The target is an aspartyl/asparaginyl/proline hydroxylase domain-containing protein from Pseudoalteromonas.

Target sequence: MCYFDGKIRQLTTVPDSIFEPLYKKVQLSSTKWDSINSAKPNNFQCFHSTEHIVFQFPKNLDNHLESYYTHQWENWKMTIQPLIDHVIKVYNYHNGRTARIMLAKLLPHSHIDLHIDQHVSADIPHKIHIPIITNKEVLFIEEDKGFHLSPKIAYEVNNKIMHGVINKSDQARIHLIFDFFDSP

Starting nanobody, numbered sequentially: QVQLVESGGGLVQAGGSLRLSCAASGSIFRIYDMGWYRQAPGKQRELVAVIDTDGDTFYADSVEGRSTISSDNAKNTVYLQLSSLKPEDTAVYYCNAERAILRSGDADFQYWGQGTQVTVSS

Folding the sequences together gives this model.
């Protein structure tokens, strides 16, 4: 259930002892986000608005039940897994599993257009956001309402309705995002 | 659009060696981390080795000390040398290209080859 209107739901707070190690590691990785040189950046016809580091991904987009961990996960799991373990307790699932884990950066003065997630693998899992770096000029849009998602709080976002994000600030926004489901 | 084609699989006796090759359809090694994964029947696909865009390598514990990943940028080819092979190494081996940083837009995070079978007889 979203934030009293079925759009966004606050799940739990994240203790500093679990949050701060990831926050520091994200801060230290900032130069890596800019390091990829595309052979033809202008042929991409636009500069991108988002960048992701992917740690877990579905083997194919039609099936959330089968996924794999990327090599990046080995470097990040000690700081990310504790946050996931803390947050998923609110669901009380017997066989809870993740299907996708990533860090998502939204660049300054950028947006993500309104959309509904199209992949079948996004239908069943809960989509969970933990803001790591953000500010009050960043709004998550669910249909016609805007929400600011605060750091150190985990949120479930309704990705089954039109949603988007606006960043009008001079700062990048970075969220930890994962998809979570009860495995049969 | 990237195409990956594996070769070098086959039947080998335990203790033997094989060299797998993955030819890429273009010059992609500056953008994509290149990896080898394997999948035995009834098991999940697992990482074997990766060479990242900086040339750094990473190996799964199950093959550490028995494998070497390398690249030849001029030939757009990545190699996996396997030695001291065991029956447990029997699997389909897949070449993979994954973006180190995925940028906005659809779906070129990763590409997979069709796989090459390695069978290690006891």
């Amino acid at each position: 259930m979203c934030y009293f209107d079925g759009k966004i739901r606050q799940l739990t707070t994240v203790p500093d002892s679990i949050f701060e190690p990831l926050y520091k590691k994200v801060q230290l990785s900032s130069t890596k986000w800019d390091s990829i040189n595309s052979a033809k950046p202008n042929n991409f016809q636009c500069f991108h608005s988002t960048e992701h580091i992917v740690f877990q991904f579905p083997k194919n987009l039609d099936n959330h039940l089968e996924s794999y961990y990327t090599h990046q996960w080995e470097n990040w799991k000690m700081t990310i897994q504790p946050l996931i373990d803390h947050v998923i307790k609110v669901y009380n699932y017997h066989n809870g599993r993740t299907a996708r884990i990533m860090l998502a950066k939204l660049l300054p003065h950028s947006h993500i257009d309104l959309h509904i997630d199209q992949h079948v693998s996004a239908d069943i899992p809960h989509k969970i956001h933990i803001p790591i770096i953000t500010n009050k000029e960043v709004l998550f849009i669910e249909e016609d309402k805007g929400f600011h998602l605060s750091p150190k709080i985990a949120y479930e976002v309704n990705n089954k309705i039109m949603h988007g994000v606006i960043n009008k600030s001079d700062q990048a926004r970075i969220h930890l995002i994962f998809d979570f489901f009860d495995s049969p | 659009q990237v195409q990956l084609v594996e070769s070098g699989g086959g039947l080998v006796q335990a203790g033997g060696s094989l060299r797998l090759s993955c030819a890429a359809s273009g010059s992609i090694f500056r953008i994509y981390d290149m990896g080898w994964y394997r999948q035995a029947p009834g098991k999940q696909r697992e990482l074997v080795a990766v060479i990242d865009t900086d040339g750094d390598t990473f190996y799964a514990d199950s093959v550490e000390g028995r494998s070497t990943i390398s690249s030849d940028n001029a030939k757009n080819t990545v190699y996996l040398q396997l030695s001291s092979l065991k029956p447990e190494d029997t699997a389909v081996y897949y070449c993979n290209a994954e973006r180190a940083i995925l940028r906005s837009g659809d779906a070129d995070f990763q590409y997979w080859g069709q796989g090459t079978q390695v069978t290690v007889s006891s």

All structures and changes in binding here are predictions, not measurements.

Is Arg103→Asn predicted to make the nanobody stick better than the starting design, our first reference? This CDR3 arginine rests against the target's His48 and Glu51.

Result: No, predicted binding worsens, and no reliable pose emerges. Short, neutral asparagine probably cannot replace arginine's reach and charge beside the acidic Glu51.

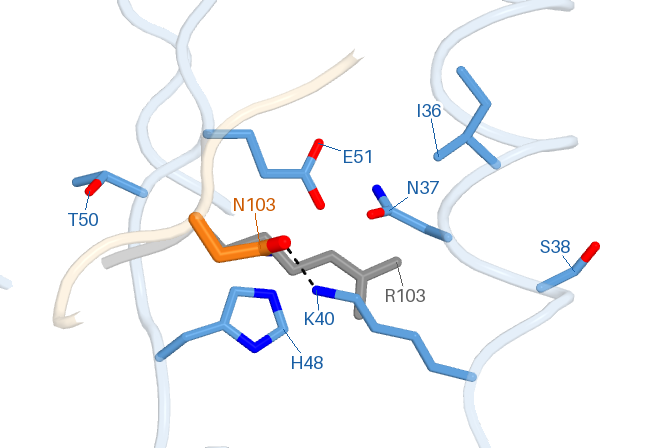
Arg103→Asn near the target's His48 and Glu51, with the old side chain gray, the new one orange and target residues blue. These views use one predicted model apiece and draw its polar contacts as dashes; the text follows the consensus of the predictions, so the two can differ.

True or false: Arg30→Ser would outperform the reference. This CDR1 arginine only grazes the target's Ala39.

Result: True, it is predicted to bind better and becomes the reference. Serine makes no lasting contact, but the binder's Arg45 and Gln110 now reach the target's Lys59, and its Glu98 packs against target Tyr68. The benefit seems indirect.

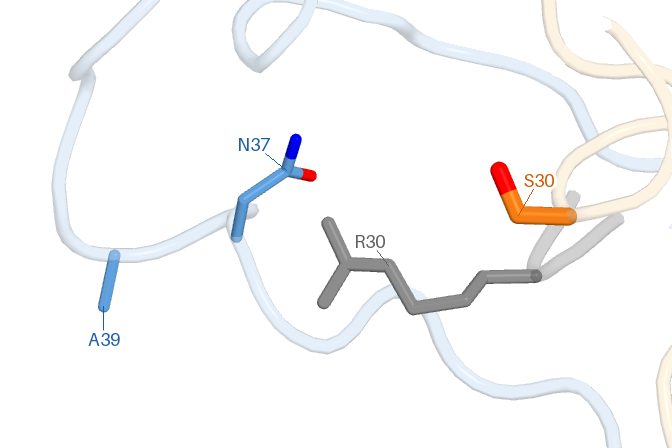
Arg30→Ser near the target's Asn37 and Ala39.

Is a mutant with Glu98→His, Arg103→Leu and Ser104→Gln predicted to bind less well? In CDR3, Glu98 touches the target's Tyr68 and Thr70, Arg103 meets its His48, and Ser104 hydrogen-bonds to its backbone at Ser49 and Thr50.

Result: Yes, far less well in the prediction, with no dependable pose. Three sets of contacts are disturbed together, so the blame cannot be divided.

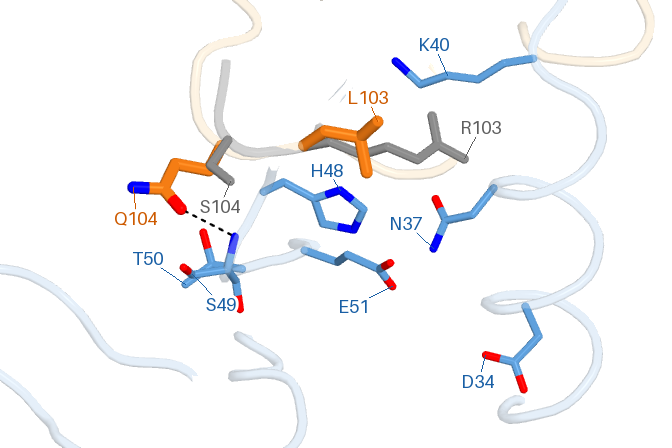
Arg103→Leu and Ser104→Gln near the target's His48, Ser49, Thr50 and Glu51.

Do Asp33→Tyr, Ala100→Met and Ser104→Arg improve complementarity? Asp33 in CDR1 hydrogen-bonds to the target's His71, Ala100 in CDR3 brushes its His52, Ile53 and Gln72, and Ser104 holds its backbone.

Result: No, modelled binding worsens greatly and the binder's placement is uncertain. All three replacements are larger, so crowding is plausible.

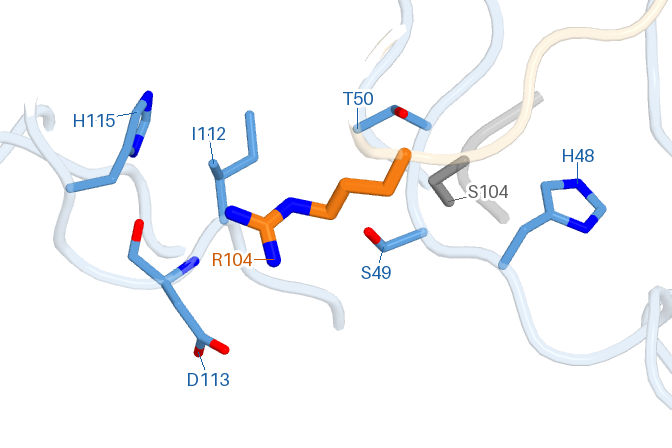
Ser104→Arg, laid onto the reference pose, near the target's His48, Ser49 and Thr50.

Do Phe58→Tyr, Arg99→Lys and Gln110→Val reduce predicted binding? Phe58 in CDR2 lies against the target's Glu74. In CDR3, Arg99 has no regular partner, while Gln110 packs against target Phe57 and Tyr68 and hydrogen-bonds to Tyr68 and the backbone at Pro58 and Lys59.

Result: No, predicted binding rises greatly, and this mutant becomes the reference. Tyr58 keeps the Glu74 contact, Lys99 stays free, and Val110 just skims Tyr68. The binder's Tyr37 and Asn96 now engage target His71, and Tyr37 also bonds to the backbone of target Tyr69. Meanwhile, binder Asp33 and Glu98 lose their hydrogen bonds to His71 and Tyr68, respectively. The binder may be seated better, though no one mutation can be credited.

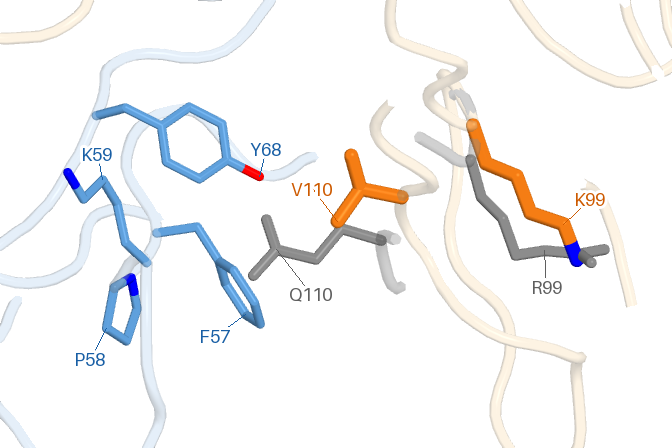
Gln110→Val and Arg99→Lys, with the target's Phe57, Pro58, Lys59 and Tyr68.

Are Lys99→Pro and Ser104→Ala expected to make the binder stick better? Lys99 has no lasting target contact, whereas Ser104 bonds to the target's Ser49 and Thr50.

Result: No, binding is predicted to be far worse, without a trustworthy pose. Alanine lacks serine's hydroxyl, and proline may distort CDR3. Either could be responsible.

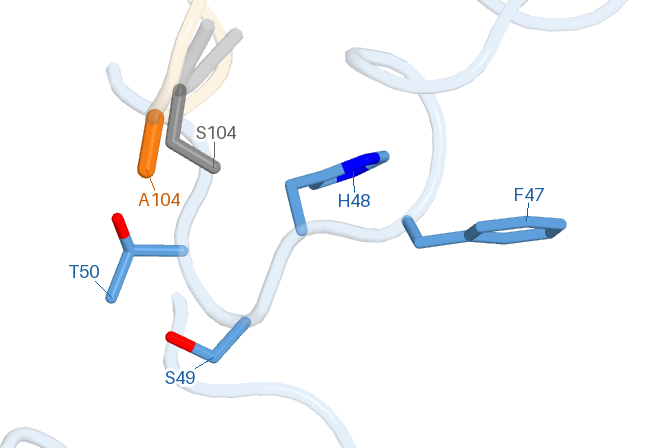
Ser104→Ala beside the target's Ser49 and Thr50.

True or false: Ser104→Ala with Phe109→Lys would outperform the reference. Ser104 grips the target's backbone, and Phe109 in CDR3 covers its Val54, Phe57 and Thr70.

Result: False, it is predicted to underperform badly, and no clear pose forms. Besides the lost hydroxyl, a charge on a largely hydrophobic patch is probably costly.

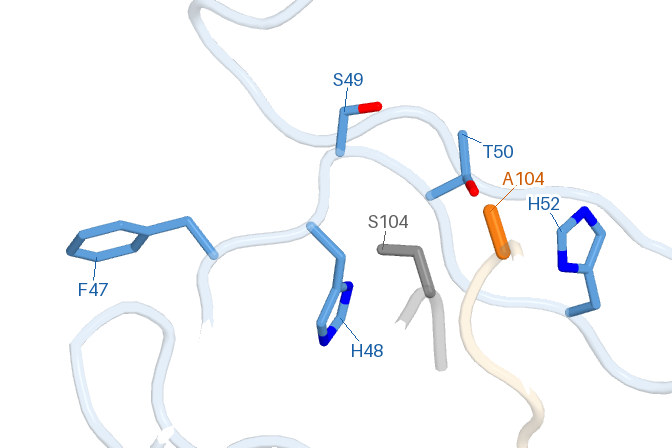
Ser104→Ala with the target's Ser49, Thr50 and His52.

Would a mutant with Asp33→Ile, Asn96→His and Leu102→Phe be expected to bind less well? Asp33 now only brushes the target's His71 and Gln72. In CDR3, Asn96 hydrogen-bonds to that histidine, and Leu102 pairs backbone to backbone with target His52.

Result: Yes, predicted binding is far weaker and the pose unresolved. Phenylalanine could in principle keep a backbone bond, so added bulk or disturbance around His71 may be the cause.

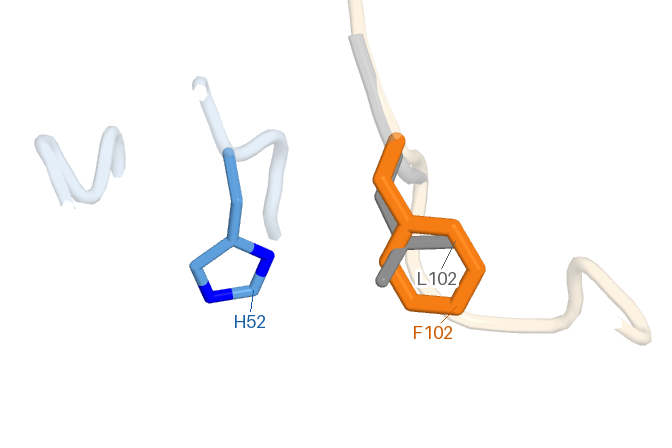
Leu102→Phe beside the target's His52.

Do Gly35→Asn and Glu98→Val improve complementarity? Gly35 in CDR1 lies at the edge of the target's His71. Glu98 packs against target Thr70 and His71 and hydrogen-bonds to the latter's backbone.

Result: No, computed binding worsens sharply, leaving no reliable pose. Valine's side chain cannot form that bond, and asparagine may crowd the histidine.

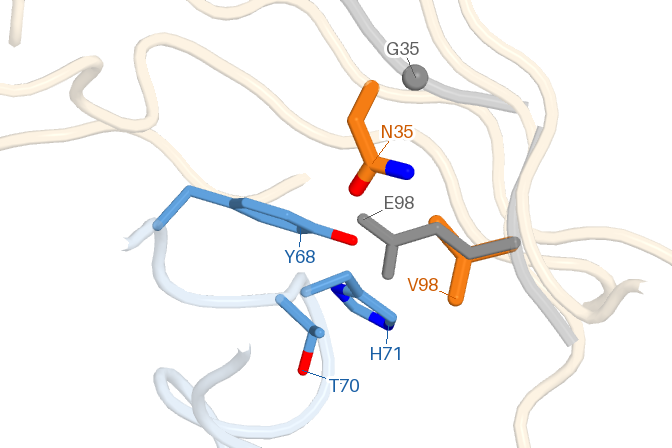
Glu98→Val and Gly35→Asn near the target's Tyr68, Thr70 and His71.

Does Phe109→Leu reduce computed binding? The ring spans the target's Val54, Phe57 and Thr70.

Result: Yes, the predicted drop is large. Leucine keeps Val54 and Phe57 but misses Thr70. The binder's Tyr37 loses its hold on target Tyr68, Tyr69 and His71, although binder Asp33 and Ala100 regain bonds to target His71 and Gln72. Hydrophobicity alone seems insufficient: the broad ring may set how the binder sits.

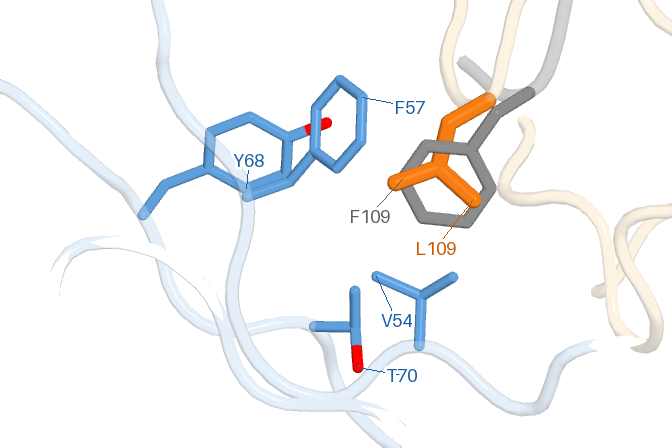
Phe109→Leu with the target's Val54, Phe57, Tyr68 and Thr70.

Are Ile31→Thr and Met34→Ala, both in CDR1, predicted to make the binder stick better? Ile31 has no consistent partner, and Met34 only grazes the target's His71.

Result: Yes, predicted binding improves, and this mutant becomes the reference. Thr31 lightly meets the target's Lys40, and Ala34 still grazes His71. Such faint contacts do not explain the gain.

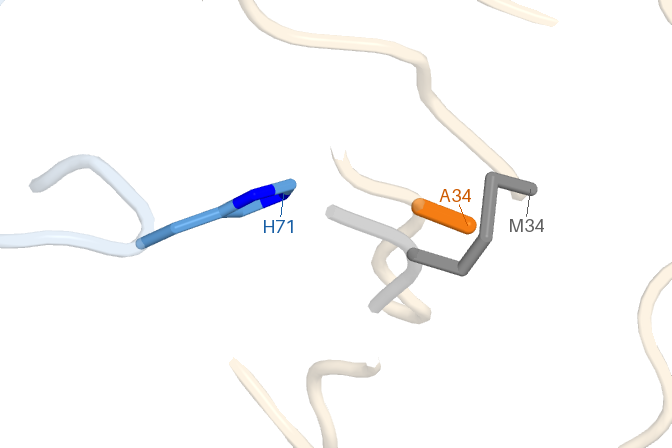
Met34→Ala near the target's His71.

True or false: restoring two residues with Ala34→Met and Val110→Gln would outperform the reference. Ala34 skims the target's His71, and Val110 now packs against its Phe57.

Result: False, it is predicted to fall far behind. Met34 makes no steady contact, and Gln110 trades the Phe57 packing for a hydrogen bond to target Tyr68. A compact nonpolar group may suit this aromatic surface better than an amide.

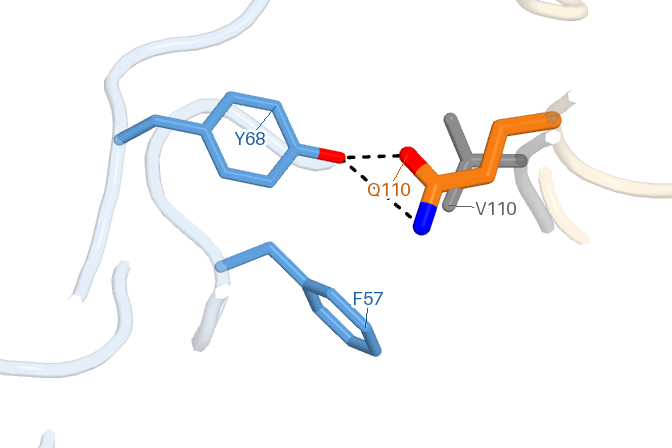
Val110→Gln with the target's Phe57 and Tyr68.

Is a mutant with Ala34→Met and Asp108→Ala predicted to bind less well? Ala34 brushes the target's His71, and Asp108 in CDR3 has no regular partner.

Result: No, about as well in the prediction, so the reference stays. Met34 brushes His71, Ala108 remains free, and binder Glu98 gains a bond to target Tyr68. With methionine tolerated here, Val110→Gln probably caused the previous loss.

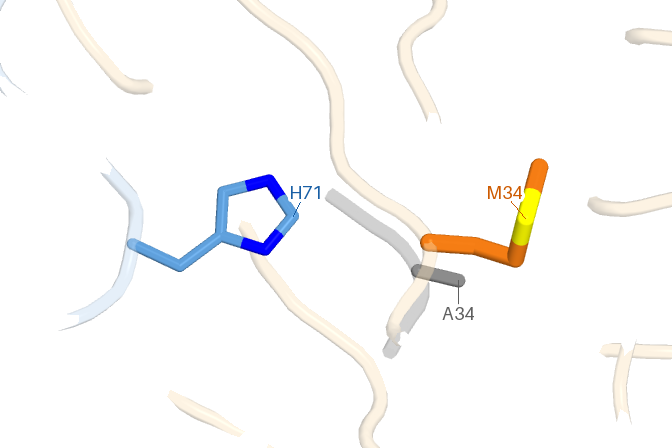
Ala34→Met near the target's His71.

Does Glu98→Asp improve complementarity? The glutamate lies along the target's Thr70 and His71, bonding to the histidine's backbone.

Result: No, predicted binding worsens. Aspartate only skims target Tyr68 and Thr70, and the binder's Tyr37 and Asn96 also lose His71. The charge is unchanged, so reach appears to matter.

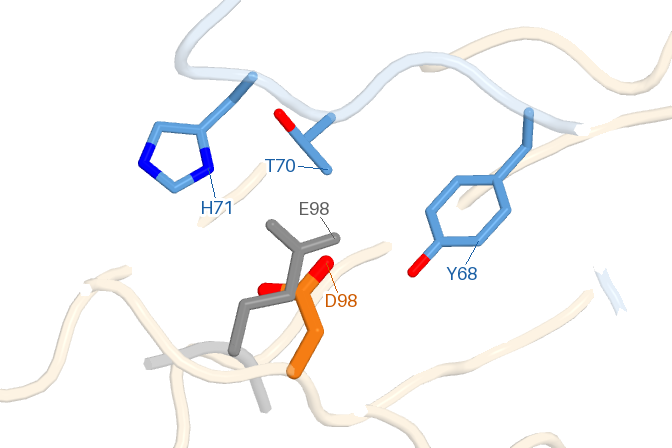
Glu98→Asp with the target's Tyr68, Thr70 and His71.

Do Tyr58→Lys and Lys99→Arg reduce predicted binding? Tyr58 rests on the target's Glu74, and Lys99 has no lasting contact.

Result: No, modelled binding holds, and the reference is kept. Lys58 brushes target His71 and Asn75 without pairing with Glu74, and Arg99 stays free. Both positions seem tolerant of these changes, which points to Val110 as the main source of the earlier large gain.

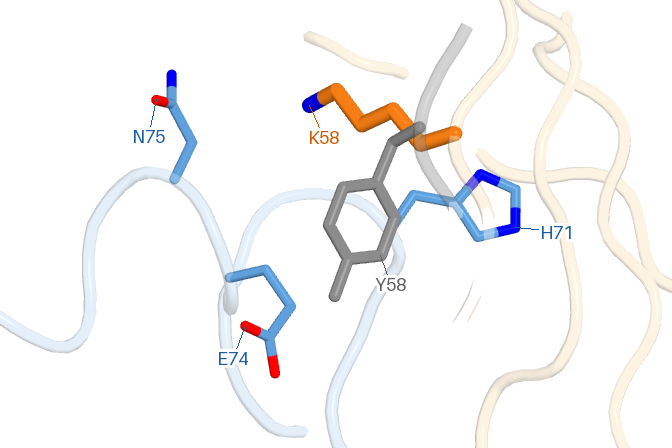
Tyr58→Lys near the target's His71, Glu74 and Asn75.

Are Gly35→Ala, Asn96→Leu and Arg103→Trp expected to make the binder stick better? Gly35 grazes the target's His71 and Asn96 hydrogen-bonds to it. Arg103 packs against target His48, bonds to Asn37 and forms a salt bridge with Glu51.

Result: No, predicted binding is far worse. Trp103 touches the same three residues but makes neither polar interaction. Leu96 shifts to target Tyr68, while Ala35 and the binder's Tyr37 lose His71. The new packing apparently cannot repay the lost bonds, though no single mutation is isolated.

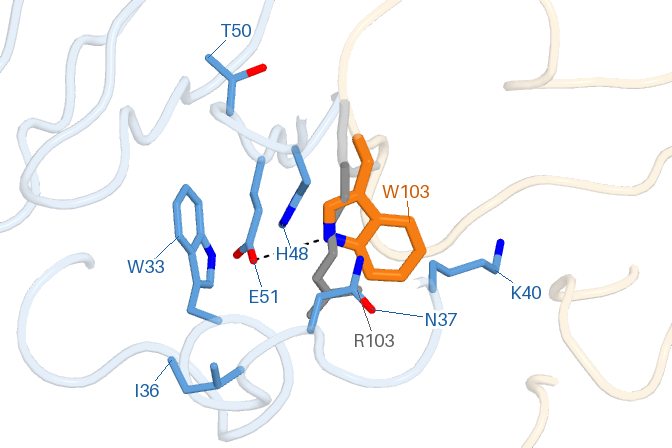
Arg103→Trp near the target's Asn37, His48 and Glu51.

The best design carries Arg30→Ser, Ile31→Thr, Met34→Ala, Phe58→Tyr, Arg99→Lys and Gln110→Val, and is predicted to bind far better than the start.

Final sequence: QVQLVESGGGLVQAGGSLRLSCAASGSIFSTYDAGWYRQAPGKQRELVAVIDTDGDTYYADSVEGRSTISSDNAKNTVYLQLSSLKPEDTAVYYCNAEKAILRSGDADFVYWGQGTQVTVSS

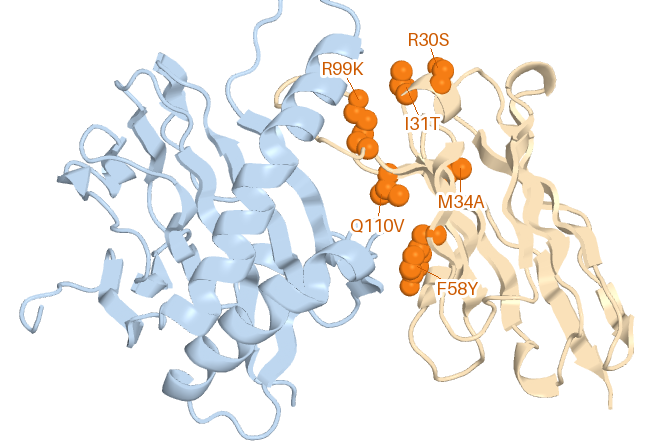
The whole final complex, with the target pale blue, the binder pale orange and side chains that differ from the start as orange spheres.

Against this target, the predictions favor a CDR3 that combines hydrophobic packing with well-placed polar groups. The target's Val54 and Phe57 patch suits an aromatic ring at binder position 109, with a compact nonpolar residue at 110 beside Phe57. Its Glu51 suits a long, positive arginine at 103. Its His71 is held by the binder's full-length Glu98, polar Asn96, framework Tyr37 and Leu47, and CDR2 Val50.

The binder's Leu102 and Ser104 bond to the target's backbone at His52, Ser49 and Thr50, and a small hydroxyl at 104 looks worth keeping, although it was only changed alongside other residues. Binder Ile101 and Trp112, never varied, pack against the target's Trp33 and Ile36, and its Tyr68, respectively.

The predictions argue against shortening the binder's side chains at 98 or 103, removing the ring at 109, returning glutamine to 110 and, less certainly, adding bulk near the target's His71. Binder positions 30, 31, 34, 58, 99 and 108 offer more room for variation.